Side-chain changes in a nanobody against a Stentor ubiquitin-like domain

The chemical problem at this site was to cover greasy patches on a helix and its neighbouring strands without stranding the polar and charged groups scattered among them. The target was a ubiquitin-like domain-containing protein from Stentor coeruleus, and the binder was a nanobody. All structures and outcomes here were predicted computationally, and none was tested in the laboratory.

Target sequence: MEIRIQPSEYFMSDPFTISVPYTETLENTFYTITLTLNNYQVKEMNLFYKGRKLGPMNAKLNTFGLSDGETVELRKASSSCCVLI

Starting nanobody: QVQLVESGGGLVQAGGSLRLSCVVSGSTFGVIGVGWYRQAPGKQRELVAAISDDDITIYVDSVKGRFTISKDNAKKTVYLQMNSLKPEDTADYFCNLKRKGEVIRSVWGQGTQVTVSS

Co-folded model of the target and the binder:
């Protein structure tokens, strides 16, 4: 399954395509993205599909309704939890 | 501990070919993948190509169709085949291994120089 990644401006990257299995986990998908985006950690990343944040990290990509050729947005994750303070 | 040793650099005429090798020694626990980076004088180190532990390959546009990244798991070696070399490819070439952990960590090799004369 090929997925087009559309990074936000924070990542200072053009869009790119990754090829991953349908059963790949969200977590491993983030690790694959880090090979392109050298200076970033998985915890700095969220993926959005049709405006919805993908999760949890152990979920398989096929549970999100993704299909071949779909575009997902890569957005900056908060470095701290927003629930406290 | 993991160590990386690059080899295969040298002086080559434009249009020529070189094959870089990156030998990985030590533990391969948590490896995400290995990438080749290059740094020309006065510039930042930039990605050239990468290969994931699952054999996913990534190329920057400037080398796509000219460079091929591959690996041999038995030899713990990652290769960069560079064809149709241009003077713009002149740089110090480094391999980089990324590992999972509490944070993603990189291990760098020492580098191997590639010089492409016109």
């Amino acid at each position: 399954m090929e997925i087009r990644i559309q990074p936000s401006e924070y990542f200072m990257s053009d869009p790119f395509t990754i090829s991953v299995p349908y059963t790949e986990t969200l977590e491993n998908t983030f690790y694959t993205i880090t090979l392109t985006l050298n200076n970033y950690q998985v915890k700095e990343m969220n993926l959005f599909y049709k405006g919805r944040k993908l999760g949890p990290m152990n979920a398989k990509l096929n549970t999100f309704g993704l299909s071949d050729g779909e575009t997902v947005e890569l957005r900056k994750a908060s470095s701290s939890c927003c629930v406290l303070i | 501990q993991v160590q990386l040793v690059e080899s295969g650099g040298g002086l080559v005429q434009a249009g020529g070919s070189l094959r870089l090798s990156c030998v990985v020694s030590g533990s391969t626990f948590g490896v995400i993948g290995v990438g080749w980076y290059r740094q020309a004088p006065g510039k930042q180190r930039e990605l050239v190509a990468a290969i994931s532990d699952d054999d996913i390959t990534i190329y920057v546009d400037s080398v796509k169709g000219r460079f091929t990244i591959s690996k041999d798991n038995a030899k713990k070696t990652v290769y960069l085949q560079m064809n149709s070399l241009k003077p713009e490819d002149t740089a110090d070439y480094f391999c980089n291994l990324k590992r999972k952990g509490e944070v993603i960590r990189s291990v760098w090799g020492q580098g191997t120089q590639v010089t492409v004369s016109s």

Residues are numbered sequentially along each chain, not by an antibody scheme. At the start, binder Ile32, Ala50, Lys98, Lys100 and Ile104 lay against the target helix around Tyr31 and Leu35. Each step changed the parent sequence, the best design up to that point, and was judged against it.

Step 1 combined G33F in CDR1 with N96Q, K100Y and V103N in CDR3, and gave a much poorer predicted binder. Binder Gly33 had only grazed target Leu35, while Lys100 had rested on target Tyr31. The variant could not be placed reliably. A phenyl ring may not have fitted where glycine stood, but no single change could be blamed.

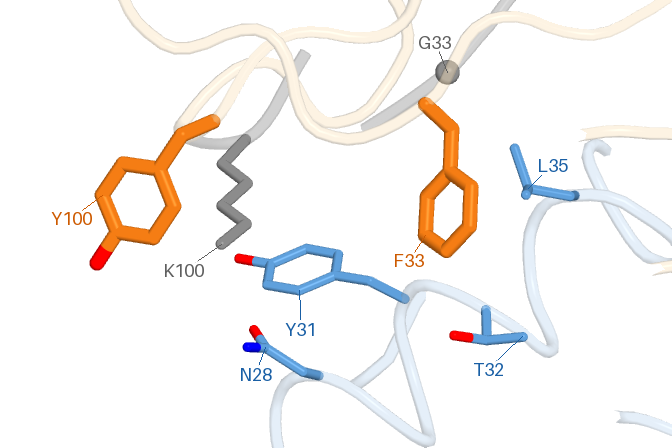
G33F and K100Y near target Tyr31 and Leu35, with old side chains in gray, new ones in orange and target residues in blue. Dashes in these pictures mark polar contacts in a single prediction; the text follows the consensus of the predictions, so the two can differ.

In step 2, I104R in CDR3 was predicted to be very harmful. The isoleucine had packed against target Tyr31, Thr34 and Gln41, with a backbone hydrogen bond to Gln41. With arginine, no dependable binding arrangement emerged, suggesting that a long, charged side chain could not replace that compact packing in this parent sequence.

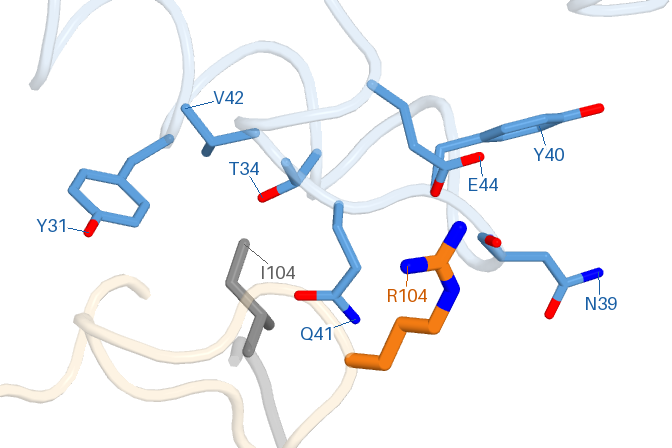
I104R, laid onto the earlier pose, near target Tyr31, Thr34 and Gln41.

G33P, in step 3, also made a far poorer predicted binder, with an uncertain position on the target. The glycine's faint contact with target Leu35 explained little. Proline restricts the backbone, so CDR1 may have needed glycine's flexibility or small size.

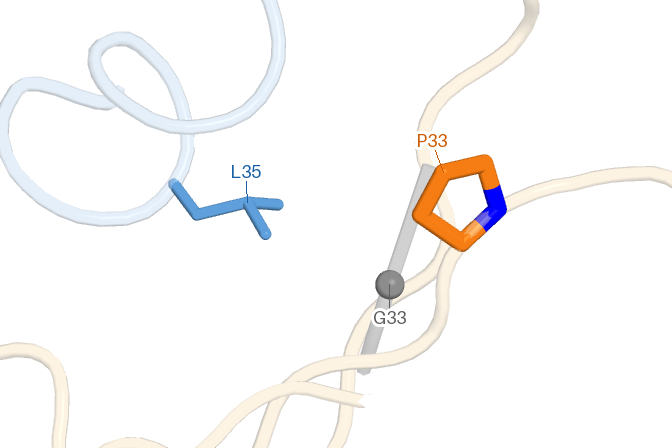
G33P beside target Leu35.

Step 4, S52T in CDR2, was predicted to be harmless but no improvement. Threonine, with its extra methyl group, packed on target Leu35, which serine had merely brushed. However, binder Ile56 lost contact with target Thr32, perhaps cancelling the gain, and the change was not kept.

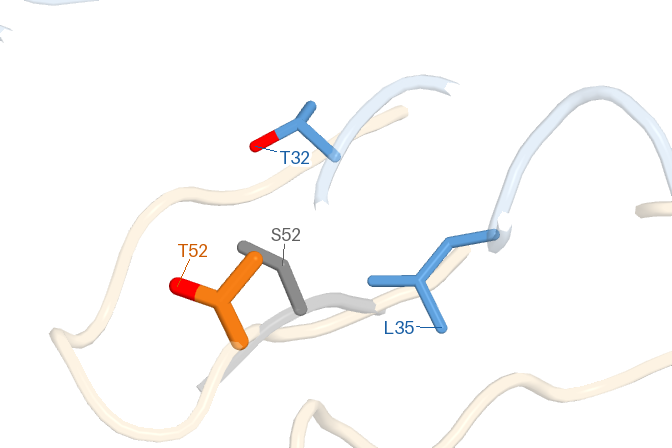
S52T near target Thr32 and Leu35.

Step 5 made S52H, K100I and I104V, together predicted to be harmful. Both CDR3 changes shortened side chains that had lain on target Tyr31, and histidine added bulk near target Leu35. Either could have mattered, but the modelled complex was too uncertain to tell.

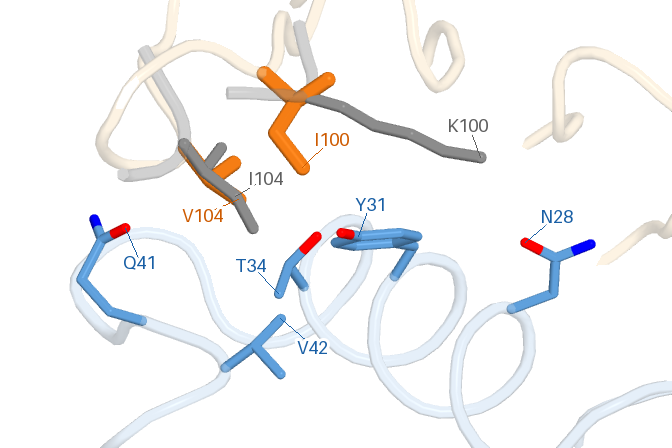
I104V and K100I near target Tyr31, Thr34 and Gln41.

I32M in CDR1 yielded a poorer predicted binder in step 6. Isoleucine had packed on target Tyr31 and Leu35, whereas the methionine variant found no convincing placement. Both residues are hydrophobic, so shape or flexibility may have been responsible in this setting.

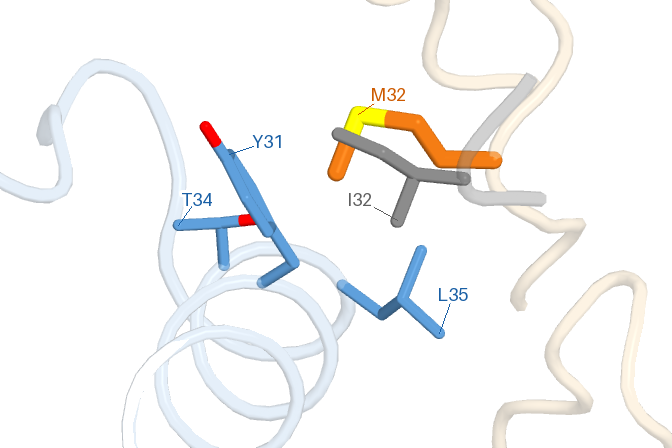
I32M near target Tyr31 and Leu35.

Step 7 combined I32M, A50L and S52T, which were predicted to be helpful and entered the parent sequence. Binder Met32 kept isoleucine's packing on target Tyr31 and Leu35, and Thr52 and Ile104 now packed on Leu35 too. Leu50 in CDR2 touched that residue only lightly, less than alanine had. Binder Asp54 moved away from the like charge of target Glu24, although binder Glu46 approached target Asp14 and some packing was lost elsewhere. Since neither I32M nor S52T had helped alone, the benefit presumably came from A50L or from the combination.

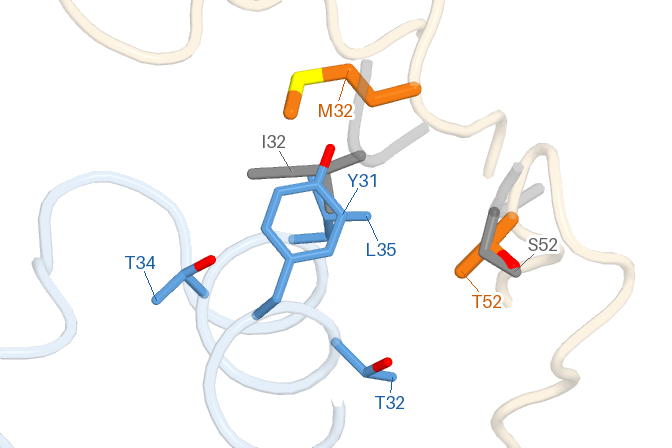
I32M and S52T near target Tyr31, Thr32 and Leu35.

In step 8, Y59D in CDR2 was predicted to be harmful. The backbone hydrogen bond between this position and target Thr17 survived, so the contacts did not explain the loss. Aspartate generally favours extended strands less than tyrosine does, which may have weakened this strand pairing.

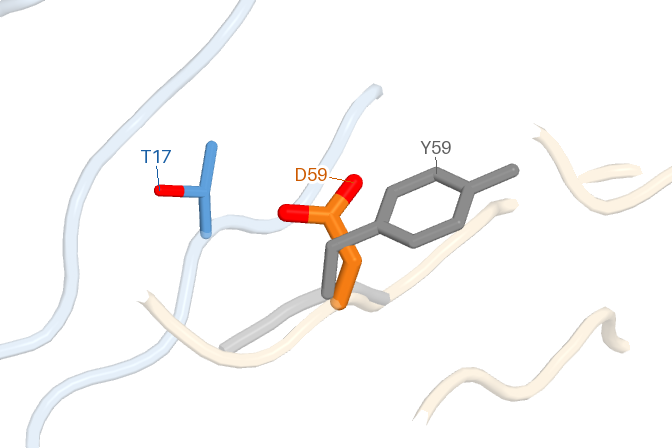
Y59D beside target Thr17.

A much poorer predicted binder came from L50W in step 9. Where leucine had skimmed target Leu35 and Thr36, tryptophan packed on Tyr31 and Leu35 and hydrogen-bonded to Tyr31. But the nanobody shifted, binder Met32 left target Leu35, and binder Thr57 lost its backbone hydrogen bond with target Ser19. The large ring apparently won local contacts at the expense of the strand pairing.

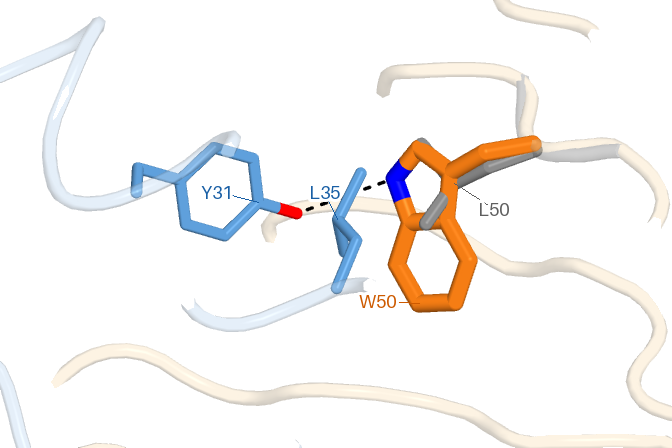
L50W near target Tyr31 and Leu35, with the old binder laid onto the new pose.

Step 10, K98Y in CDR3, was predicted to be strongly harmful. Lysine had packed on target Leu35 and hydrogen-bonded to target Asn38, a dual role suited to a flexible carbon chain with an amine tip. The rigid tyrosine probably could not do both, and its complex was poorly defined.

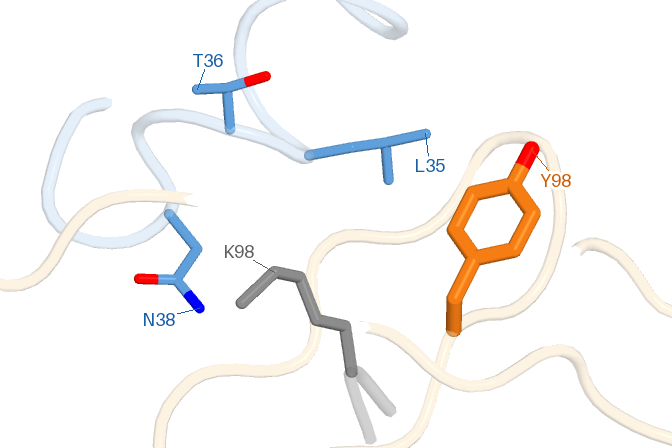
K98Y near target Leu35, Thr36 and Asn38.

I56L, K98L and V103P together gave a far poorer predicted binder in step 11, again without a trustworthy placement. Binder Ile56 in CDR2 had packed on target Val20, while Val103 had no steady partner. Leucine at 98 could not hydrogen-bond through its side chain to target Asn38, a plausible but unisolated cause.

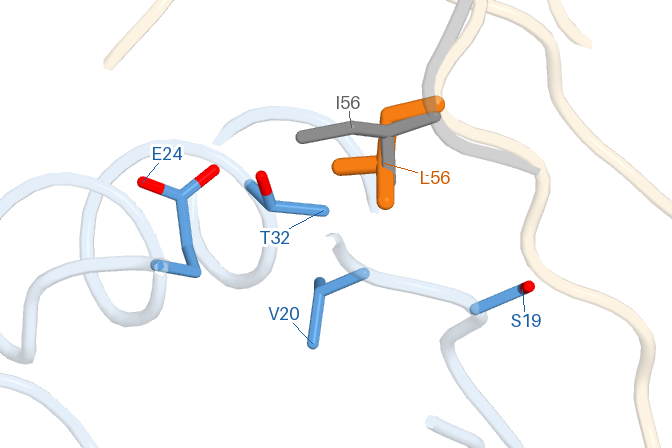
I56L, laid onto the earlier pose, near target Ser19, Val20 and Thr32.

Step 12 introduced T52K, I56W and K98D, predicted to be very harmful as a set. The nanobody bound differently in the model. Its Lys52 formed a salt bridge with target Glu27, Trp56 hydrogen-bonded to target Glu24, and Asp98 to target Tyr31. These attractive-looking bonds evidently did not repay the contacts those positions had made with target Leu35, Val20 and Asn38.

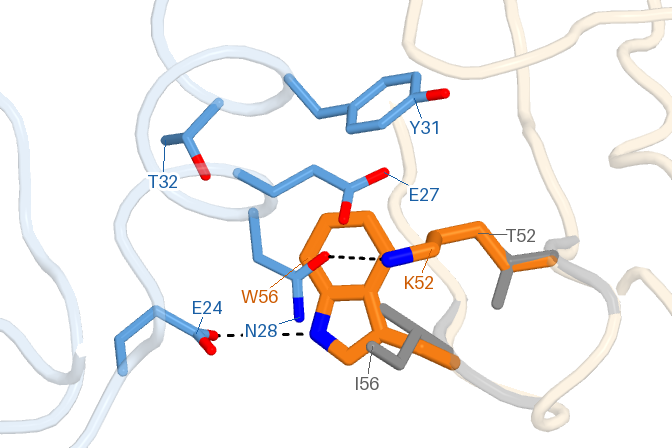
I56W and T52K near target Glu24, Glu27, Asn28 and Tyr31, with the old binder laid onto the new pose.

Step 13, Y59I, produced a better predicted binder and was carried forward. The backbone hydrogen bond with target Thr17 was unchanged, and no new contact accounted for the gain. Isoleucine, like tyrosine and unlike aspartate, favours strands, so it may have supported the pairing.

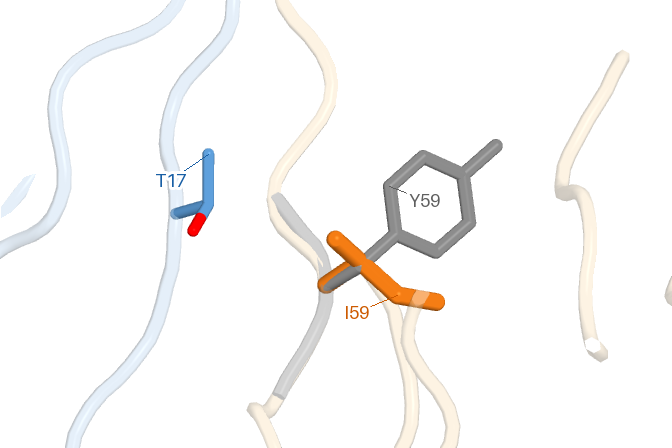
Y59I beside target Thr17.

In step 14, I56N, T57H and I58L in CDR2, with S106T in CDR3, were predicted to be severely harmful. The CDR2 stretch had packed on target Phe16, Ile18, Val20 and Thr32 and paired with the backbone of Ser19. The variant had no reliable position, possibly because a run of strand-favouring, beta-branched residues was removed at once.

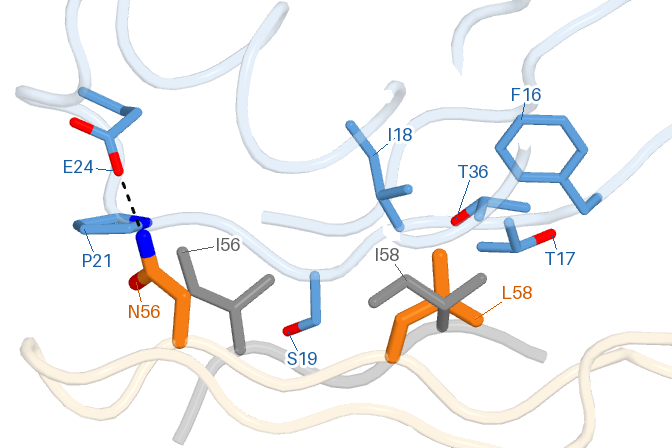
I58L and I56N near target Phe16, Ile18 and Ser19.

I58V was predicted to be helpful in step 15 and joined the parent sequence. Valine kept the packing on target Phe16 and Ile18 and exchanged contact with target Thr32 for Thr36. Smaller but still beta-branched, it may have sat more comfortably between strand and helix.

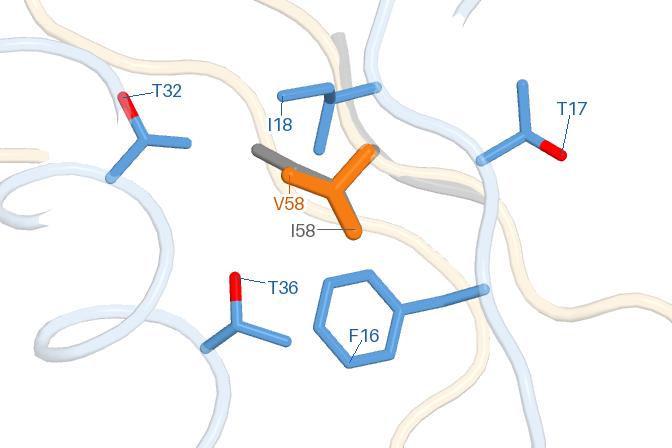
I58V among target Phe16, Ile18, Thr32 and Thr36.

Step 16 combined I56G, V58I and I104E, giving a much poorer predicted binder that could not be positioned with confidence. Glycine removed the side chain that had met target Val20, V58I undid the preceding gain, and glutamate put a charge where isoleucine had packed on target Leu35. Their separate costs were unknown.

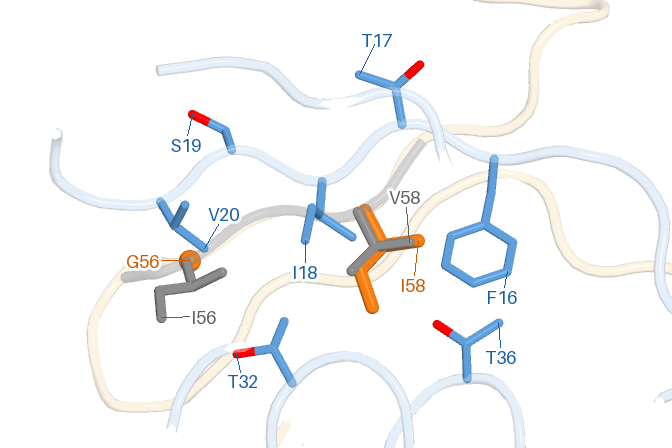
V58I and I56G near target Phe16, Ile18 and Val20.

T57A, in step 17, left predicted binding about the same and was not retained. Alanine preserved the hydrogen bond with target Ser19, consistent with this CDR2 position acting mainly through its backbone.

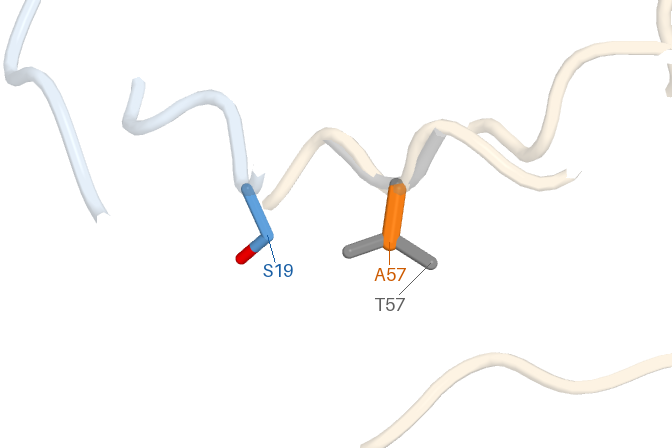
T57A beside target Ser19.

Step 18 made I59Y, E102Y, I104R and R105E, and the resulting better predicted binder became the parent sequence. Binder Arg104 gave up isoleucine's packing on target Leu35 but hydrogen-bonded to the side chain and backbone of target Thr34. Tyr59 kept the backbone bond with target Thr17, while Tyr102 and Glu105 in CDR3 had no steady partners. In the framework, Tyr37 gained a hydrogen bond to the backbone of target Thr36 and Leu47 packed on target Phe16, although binder Ile56 left target Val20. I104R had been very harmful alone in step 2, and I59Y reversed an earlier gain, so context appeared to matter and no one change could be credited.

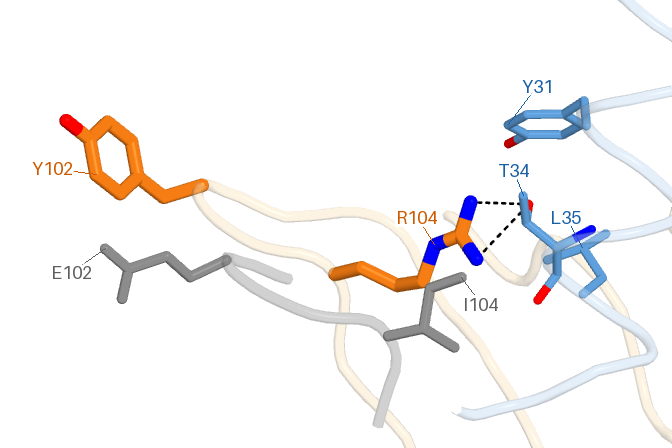
I104R and E102Y near target Tyr31, Thr34 and Leu35.

This design was the best overall, a far better predicted binder than the start, with a confidently modelled interface. It carried I32M, A50L, S52T, I58V, E102Y, I104R and R105E.

Final nanobody: QVQLVESGGGLVQAGGSLRLSCVVSGSTFGVMGVGWYRQAPGKQRELVALITDDDITVYVDSVKGRFTISKDNAKKTVYLQMNSLKPEDTADYFCNLKRKGYVRESVWGQGTQVTVSS

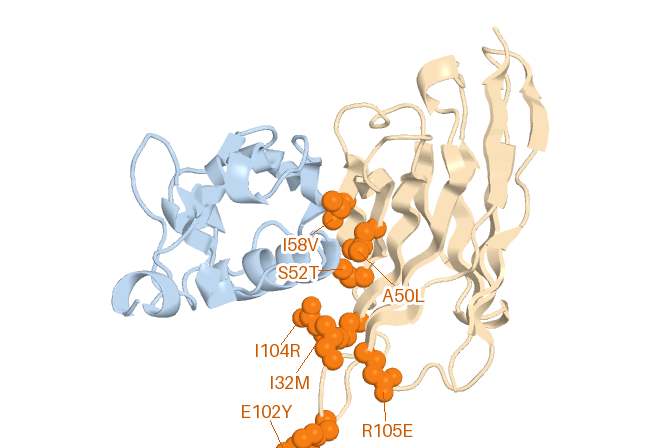
The final complex, with the target in pale blue, the binder in pale orange and side chains that differ from the start as orange spheres.

The predictions favoured a binder that gripped both the helix and the adjoining strand. On the helix, they favoured moderately sized hydrophobic side chains at binder positions 32 and 50 around target Leu35, with Lys98 reaching target Asn38 and binder Tyr37 bonding to the helix backbone. Arg104 suited target Thr34, but only in the later sequence context. Along the strand, they favoured backbone pairing of binder positions 57 and 59 with target Ser19 and Thr17, a strand-forming residue at 59, and a compact valine at 58 against target Phe16 and Ile18. Binder Asp61 and Lys64 completed the modelled interface with salt bridges to target Arg4 and Glu2, though neither was varied. The predictions argued against proline at 33, tryptophan at 50, aspartate at 59, replacing Lys98, and new contacts bought by displacing the nanobody from the strand.